# Substitutions in a minibinder against a tick transposon protein

The target was a tick transposon protein, with this sequence: MVLRTLCSWFCIVKLDYCNALLSECPLYITNKLQKVQNAAARLVLKARKSDHVKPLLRTLHWLPIQARIDYKLCTLCHSFFSQTAPVYLSDMLNVYIPSRQLRSSSDSRMLRIPHVRTKAFGHRSFSYAAPKIWNSLPYDIRHIDSTPSFKAALKTHLFKIYLDP

The starting minibinder had this sequence: DDRFEELLFELAKAIENGDNIRVVQVLFEMLREFEETEDEEEKRRKREEFKNLFDKMKDQMSEGAKEVIERFLELMED

Predicted structure:
Amino acid sequence: MVLRTLCSWFCIVKLDYCNALLSECPLYITNKLQKVQNAAARLVLKARKSDHVKPLLRTLHWLPIQARIDYKLCTLCHSFFSQTAPVYLSDMLNVYIPSRQLRSSSDSRMLRIPHVRTKAFGHRSFSYAAPKIWNSLPYDIRHIDSTPSFKAALKTHLFKIYLDP
Amino acid sequence: DDRFEELLFELAKAIENGDNIRVVQVLFEMLREFEETEDEEEKRRKREEFKNLFDKMKDQMSEGAKEVIERFLELMED
Repeated sequence: MVLRTLCSWFCIVKLDYCNALLSECPLYITNKLQKVQNAAARLVLKARKSDHVKPLLRTLHWLPIQARIDYKLCTLCHSFFSQTAPVYLSDMLNVYIPSRQLRSSSDSRMLRIPHVRTKAFGHRSFSYAAPKIWNSLPYDIRHIDSTPSFKAALKTHLFKIYLDP
Repeated sequence: DDRFEELLFELAKAIENGDNIRVVQVLFEMLREFEETEDEEEKRRKREEFKNLFDKMKDQMSEGAKEVIERFLELMED
């Protein structure tokens, strides 16, 4: 119960705020957040500083910082397709429409990935990073309409990618 | 801010009690309060209060608690 409560709290609260900030933030900030999460996991599980962190995060069901960024970006993309996203985010995303579509294959629910020119944060910008991670999701996950169901499937998927052995 | 001050008090209690889960809970609430602070002078004051608590209590902390709080301090310095 306590570990589940801490896990839910950790997923919802401060790092989600930092995740919104980190869509265009330098890598050193995400590394500092990851060091905090690692130290917290060791403290809660009474592990030593030399212990590998991945098994600890797996035991706690804590997604690493990068996975939380991916989670936030994908959740925003889902809200775009559900037409509930803020206008400023909707203006940054474009649906991918294949030019040779003969059936309702426009229902692929994919996003256009813009050409990245050398800007300060090209690959980390929301306009590039969000479509990239969204398109990498399995078809079945991209087509979940229910927000609660999408978030649950997304969390399970990201847990598998980042924390499976 | 009264909220951040309350969290400092709760952090000190958790450290004294050796309640590691409570230490982590309070620290993440403090991170939220710190990041939601937009005034730079107020952020600086909160950082100083937190550092003063750490310096005052580090001899009472386990090695794990010291590490978590040191990483928190490093995060606040940005």

All structures and effects on binding were computed, and none was measured.

## p.Asn20Ile and p.Phe28Tyr

The first mutant altered binder helix 2, where Asn20 rested on target Leu43 and Phe28 lay against target Trp9, Phe10 and Ala40. The calculation strongly disfavored it relative to the start. No reliable binding arrangement emerged. The tyrosine hydroxyl may have suited its nonpolar surroundings poorly, although either substitution could have been responsible.

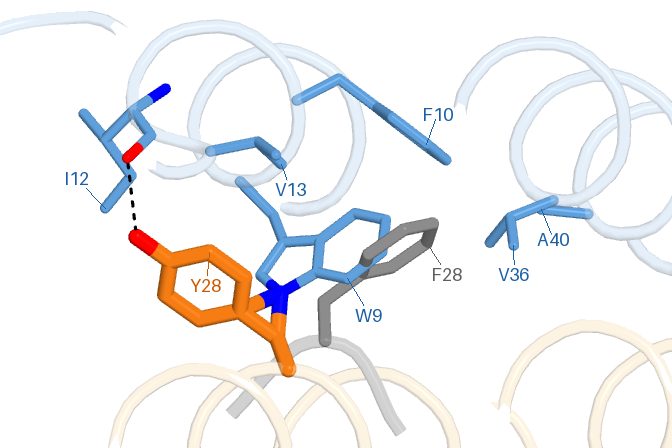
Binder p.Phe28Tyr is shown with the old side chain in gray, the new in orange, and target residues, including Trp9, Phe10 and Ala40, in blue. These views use one predicted model apiece and draw its polar contacts as dashes; the description keeps to bonds found in a majority of the models.

## p.Phe54Tyr and p.Val68Asn

Binder Phe54, in helix 3, had no consistent target contact, whereas Val68, in helix 4, touched target Ala39 and Leu43. Predicted binding was much weaker. The mutant could not be placed with confidence, plausibly because asparagine brought an amide, which needs hydrogen-bond partners, to a hydrophobic patch.

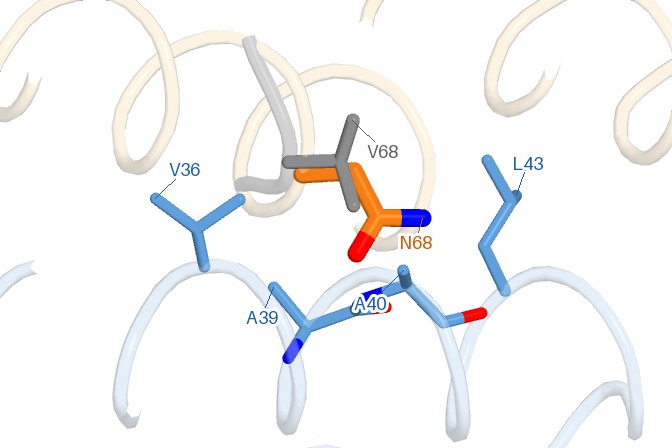
Binder p.Val68Asn is overlaid on the earlier pose, beside target Ala39 and Leu43.

## p.Glu29Asp, p.Arg32Met, p.Glu67Ala and p.Val68Glu

In binder helix 2, Glu29 contacted target Trp9 and Arg32 grazed target Val13. In helix 4, Glu67 met target Ala39 and Lys49, and Val68 met target Ala39 and Leu43. These substitutions were expected to hurt greatly. The complex became uncertain, perhaps because burying a charge at position 68 was costly.

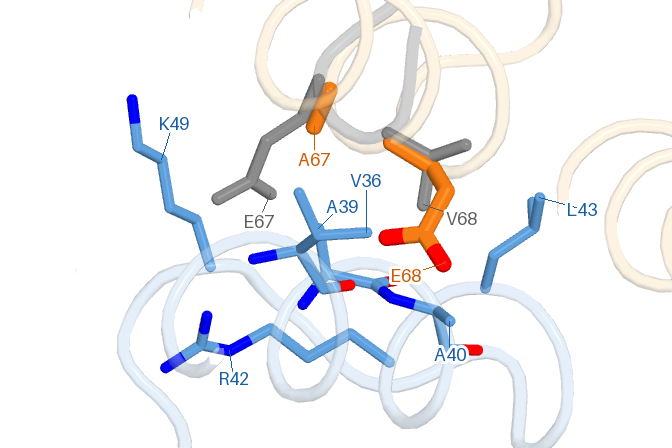
Binder p.Val68Glu and p.Glu67Ala are superimposed on the earlier pose, with target Ala39, Leu43 and Lys49.

## p.Phe28Trp and p.Phe34Leu

Binder Phe28 faced target Trp9, Phe10 and Ala40, while Phe34, also in helix 2, lacked a regular partner. The modelled interface deteriorated. Trp28 kept target Trp9 and Phe10 but exchanged Ala40 for Val13, Leu33 and Val36, and binder Val24 lost target Leu43 and Val44. The larger ring may have won its new contacts at the expense of neighboring packing.

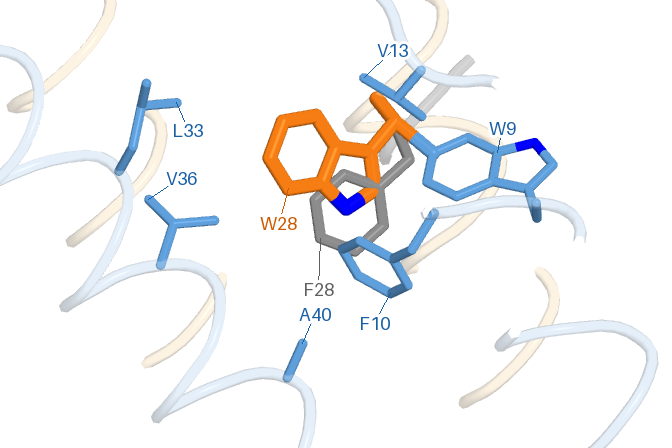
Binder p.Phe28Trp appears among target Trp9, Phe10, Val13, Leu33 and Val36.

## p.Glu35Met, p.Glu67Asp, p.Val68Asn and p.Asp78Gln

Binder Glu35, in helix 2, brushed target Tyr17, and Glu67 and Val68 together covered target Ala39, Leu43 and Lys49. The binder's terminal Asp78 formed a salt bridge with target Lys32. This mutant was heavily disfavored by the calculation. Like the earlier mutants with a polar residue at 68, it gave no dependable pose, which strengthened the case for a hydrophobic side chain there.

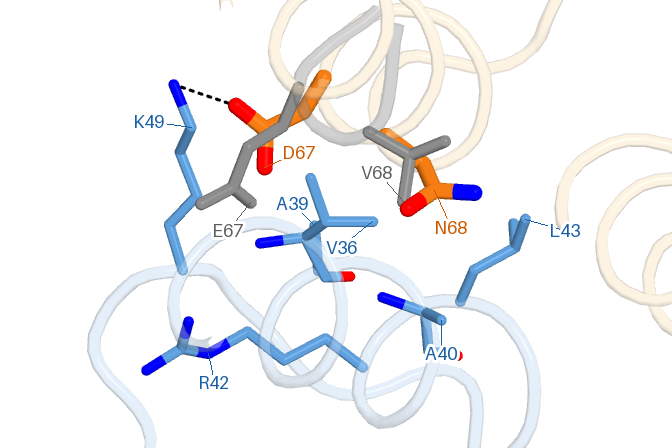
Binder p.Val68Asn and p.Glu67Asp are drawn with target Ala39, Leu43 and Lys49.

## p.Glu35Arg and p.Glu67Met

This mutant replaced binder Glu35, which skimmed target Tyr17, and Glu67, which lay against target Ala39 and Lys49. Predicted binding was weaker. Arg35 made only glancing contacts, and Met67 retained target Lys49 but not Ala39. Removing an acid beside that lysine, while adding positive charge against an already basic site, may have been unfavorable.

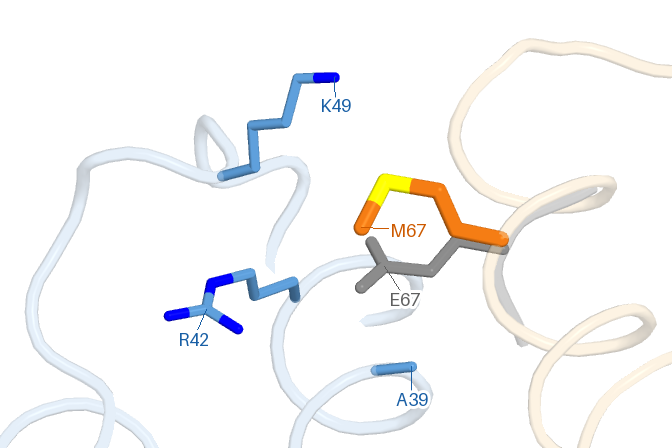
Binder p.Glu67Met is shown beside target Ala39, Arg42 and Lys49.

## p.Asn20Asp, p.Ile21Val, p.Arg32Asp and p.Gly64Met

Binder Asn20 and Ile21 contacted target Leu43 and Val2, respectively. Arg32 just reached target Val13, and Gly64, in helix 4, grazed target Leu43. The combination was expected to hurt severely. Without a trustworthy pose, the contacts offered no explanation, and the starting design remained the running best.

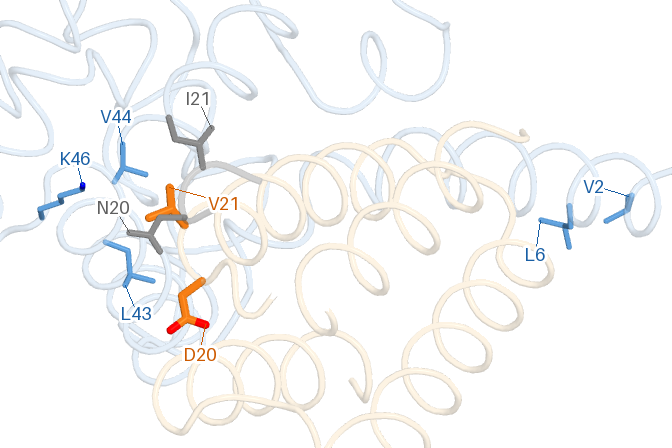
Binder p.Ile21Val and p.Asn20Asp appear with target Val2, Leu43 and Val44.

## p.Val24Ile and p.Glu29Arg

In binder helix 2, Val24 nestled among target Leu6, Ala40, Leu43 and Val44, and Glu29 leaned on target Trp9. Predicted binding was essentially unchanged, and the mutant was not retained. Ile24 kept those partners except Val44, while Arg29 still met the tryptophan, suggesting that this contact did not depend on charge.

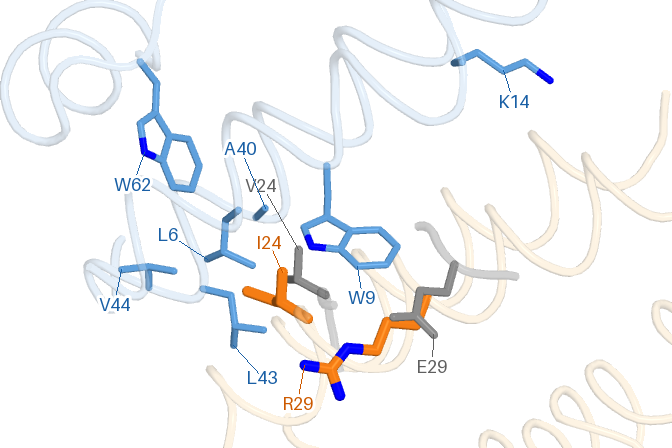
Binder p.Val24Ile and p.Glu29Arg are pictured with target Leu6, Trp9, Ala40 and Leu43.

## p.Phe28Met, p.Glu35Phe, p.Gly64Arg and p.Glu67Asp

Binder Phe28 engaged target Trp9, Phe10 and Ala40, and Glu67 engaged target Ala39 and Lys49. Glu35 and Gly64 lightly touched target Tyr17 and Leu43, respectively. The calculation favored this mutant, which became the running best.

Arg64 lay along target Leu43 and Lys46 and hydrogen-bonded to the backbone of target loop residues Lys46 and Ala47. Asp67 formed a salt bridge with target Lys49, Met28 contacted target Trp9, and Phe35 had no persistent partner. Arginine's long reach and hydrogen-bond donors plausibly anchored helix 4 to the loop, but no substitution was tested alone.

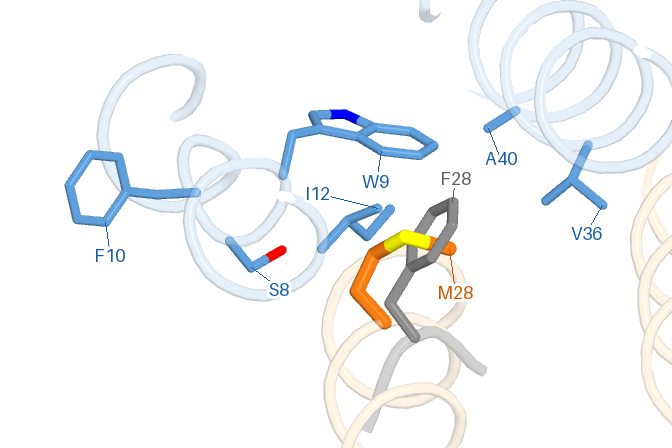
Binder p.Phe28Met is shown with target Trp9, Phe10 and Ala40.

## p.Gln25Thr, p.Phe35Val, p.Arg64Tyr and p.Phe72His

In the new running best, binder Gln25 touched target Leu6, Phe35 lacked a stable contact, Arg64 held target Leu43 and the adjoining loop, and Phe72, in helix 4, grazed target Val36. The modelled interface deteriorated sharply. Tyr64 kept the hydrogen bond to target Ala47 but not to Lys46, and Thr25 merely brushed target Thr5. Val35 and His72 settled against target Leu15 and Val36, respectively. A looser hold on the loop and a polar histidine on a nonpolar surface may both have contributed.

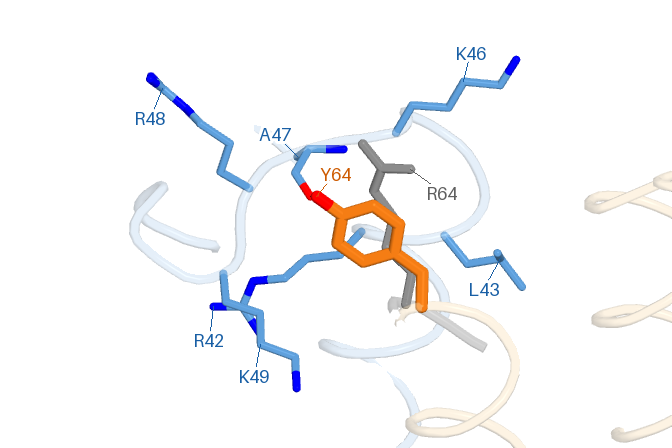
Binder p.Arg64Tyr is drawn beside target Leu43, Lys46 and Ala47.

## p.Phe72Val and p.Leu75Val

Both substitutions shortened side chains in binder helix 4, where Phe72 skimmed target Val36 and Leu75 rested on target Lys32 and Leu33. Predicted binding was stronger, and the pair was carried into the running best. Val72 sat against target Val36, while Val75 preserved the leucine's partners. Smaller hydrophobic residues may have let the helices fit together more closely, although their separate effects were unresolved.

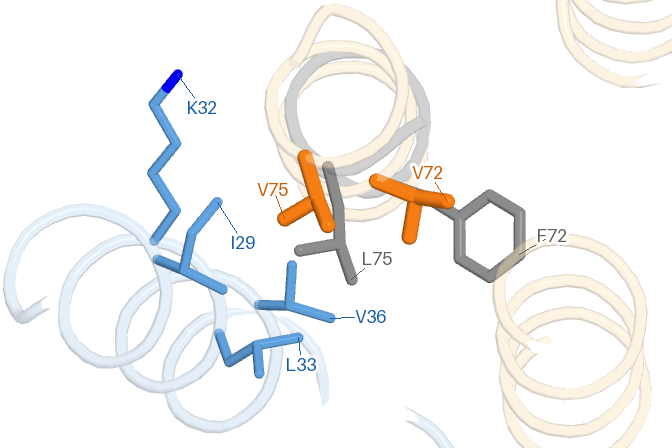
Binder p.Leu75Val and p.Phe72Val appear with target Lys32, Leu33 and Val36.

## p.Glu36Phe, p.Arg64Asp, p.Ala65Gly and p.Asp78Glu

Binder Glu36, in helix 2, had no lasting contact, Arg64 bonded to the target loop, and neighboring Ala65 grazed target Leu43. Asp78 now touched target Tyr28 and Ile29 while pairing with Lys32. The calculation disfavored the mutant. Asp64 retained only target Leu43, and Glu78 lost the salt bridge. Aspartate cannot reproduce arginine's hydrogen-bond donation, which probably mattered, and glycine may also have destabilized helix 4.

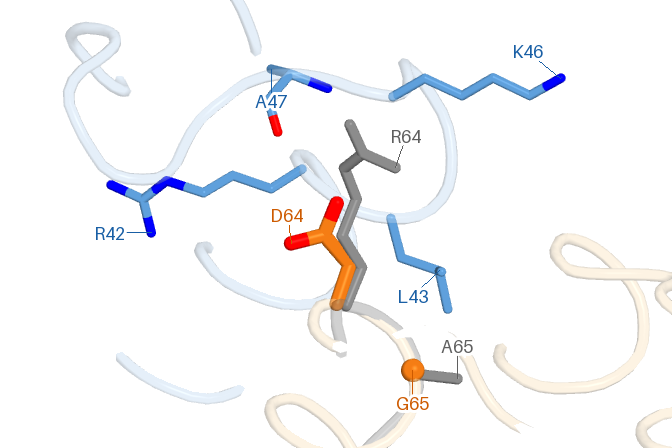
Binder p.Arg64Asp and p.Ala65Gly are shown near target Leu43, Lys46 and Ala47.

## p.Glu48Arg and p.Asp78Gln

Binder Glu48, in helix 3, had no regular target partner, whereas Asp78 met target Tyr28, Ile29 and Lys32. The calculation showed no clear preference, so the running best stood. Gln78 only brushed those residues, suggesting that the terminal salt bridge contributed little, as is common for ion pairs exposed to water.

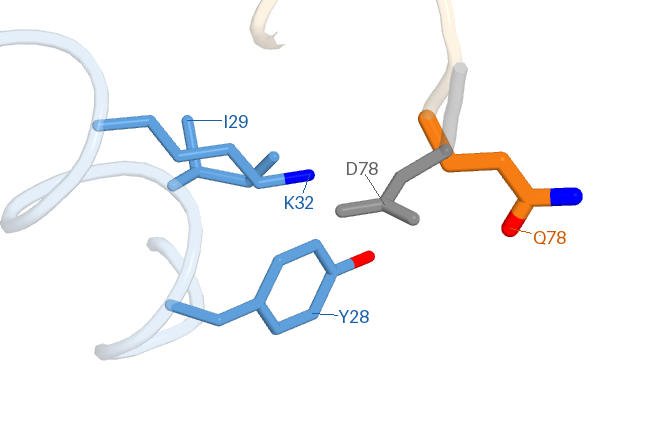
Binder p.Asp78Gln is pictured with target Tyr28, Ile29 and Lys32.

## p.Ile21Thr, p.Gln25Asn, p.Glu29Arg and p.Asp78Met

Along binder helix 2, Ile21 touched target Val2 and Val44, Gln25 target Leu6, and Glu29 target Trp9. Asp78 adjoined target Tyr28, Ile29 and Lys32. Predicted binding stayed about level, and the substitutions were not kept. Thr21, Asn25 and Arg29 largely withdrew from the target, while Met78 lay against the aspartate's former partners. Either the lost contacts were minor or the methionine compensated for them.

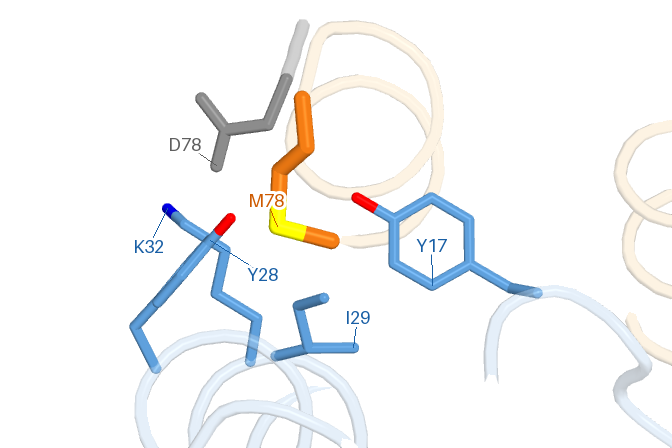
Binder p.Asp78Met appears beside target Tyr28, Ile29 and Lys32.

## p.Ile21Val and p.Glu77Ala

Binder Ile21 rested on target Val2 and Val44, and Glu77, in helix 4, had no sustained contact. The pair was expected neither to help nor to hurt, leaving the running best in place. Val21 kept both partners and added target Leu3, so a smaller hydrophobic residue apparently sufficed. Elsewhere, binder Leu31 gained target Trp9, and Met28 lost its contact with target Phe10.

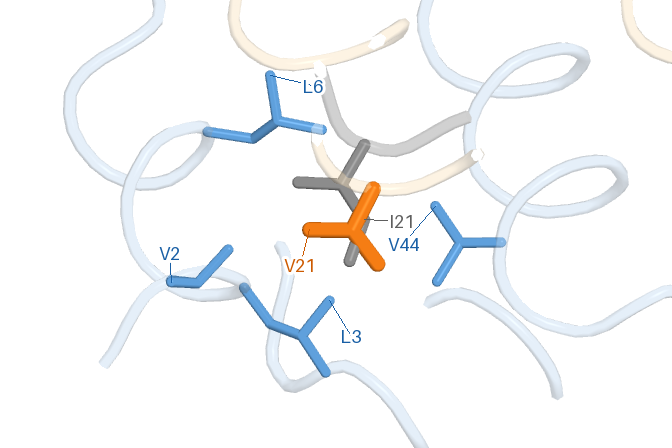
Binder p.Ile21Val is drawn among target Val2, Leu3, Leu6 and Val44.

## p.Asn20Glu, p.Gln25Ser, p.Arg32Leu and p.Phe35His

In binder helix 2, Asn20 contacted target Leu43 and Gln25 target Leu6. Arg32 grazed target Ile12 and Lys14, and Phe35 also skimmed that lysine. Predicted binding weakened. Leu32 engaged target Lys14 and Leu15, and His35 reached target Leu15, but Ser25 had no stable partner. Glu20 remained on target Leu43, where its charge may have been unwelcome, though the contacts did not single out a cause.

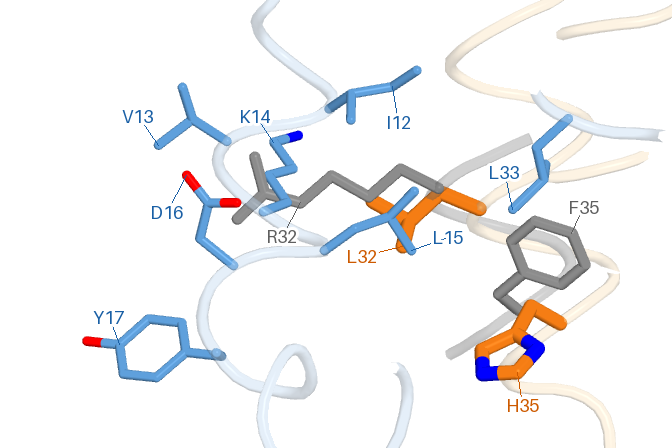
Binder p.Arg32Leu and p.Phe35His are shown with target Ile12, Lys14 and Leu15.

## p.Val24Leu, p.Arg32Ser, p.Glu36Gln and p.Asp78Ile

Binder Val24 sat on target Ala40, Arg32 brushed target Ile12 and Lys14, Glu36 lacked a consistent partner, and Asp78 met target Tyr28, Ile29 and Lys32. The modelled interface was about as favorable as before, and the mutant was not adopted. Leu24 spanned target Leu6, Ala40 and Leu43, but binder Gln25 lost target Leu6 and Ile78 kept only target Tyr28. Gains and losses may have cancelled.

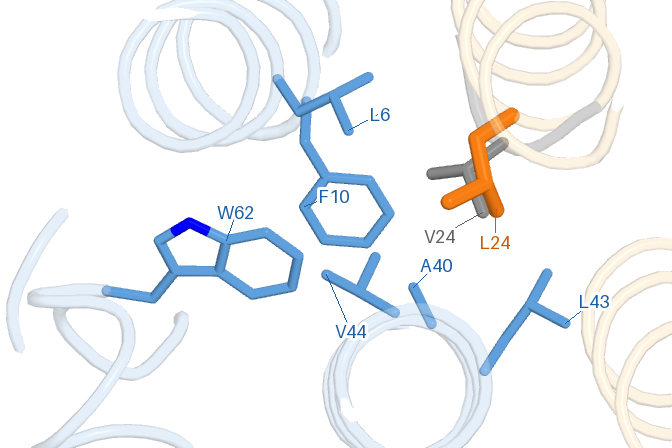
Binder p.Val24Leu appears among target Leu6, Ala40 and Leu43.

## The final design and the target's preferences

The overall best design combined p.Phe28Met, p.Glu35Phe, p.Gly64Arg and p.Glu67Asp with p.Phe72Val and p.Leu75Val. Its interface was modelled with confidence, and its predicted binding was much stronger than that of the start.

Its sequence was: DDRFEELLFELAKAIENGDNIRVVQVLMEMLREFFETEDEEEKRRKREEFKNLFDKMKDQMSERAKDVIERVLEVMED

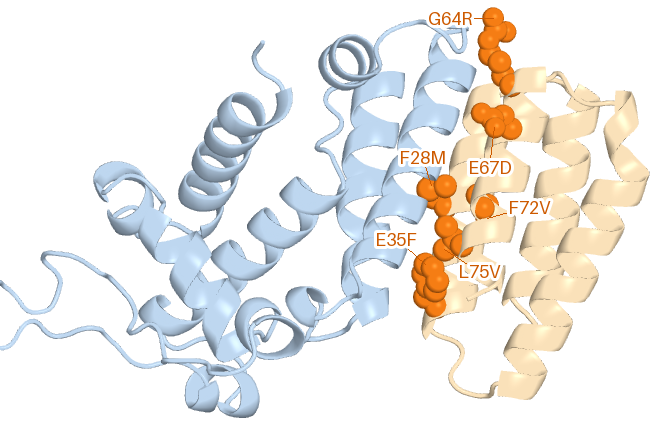
The final complex is shown with the target in pale blue, the binder in pale orange, and side chains that differ from the start as orange spheres.

The predictions favored a binder whose helices 2 and 4 covered a largely hydrophobic target surface bordered by basic residues. Because substitutions always came in groups, the preferences at individual positions remained inferences. On helix 4, they pointed to compact nonpolar side chains: Val68 against target Ala39 and Leu43, Val72 against target Val36, and Val75 against target Lys32 and Leu33. Binder Arg71, never varied, lay on target Lys35 and Val36. Position 64 fared best with arginine, a long hydrogen-bond donor that reached the backbone of target Lys46 and Ala47. An acid at 67 was compatible with the site, although its salt bridge did not persist in the final model.

On helix 2, the favored arrangement placed moderately sized hydrophobic residues at 21, 24 and 28, with Ile21 on target Val2 and Val44, Val24 on target Ala40, and Met28 on target Phe10. Binder Asn20 met target Leu43, and every mutant that replaced it was disfavored. Positions 21, 25 and 29 and the terminal residue 78 were more forgiving. The predictions argued against larger aromatic rings at 28, against giving up arginine at 64 and, most consistently, against a polar or charged side chain at 68.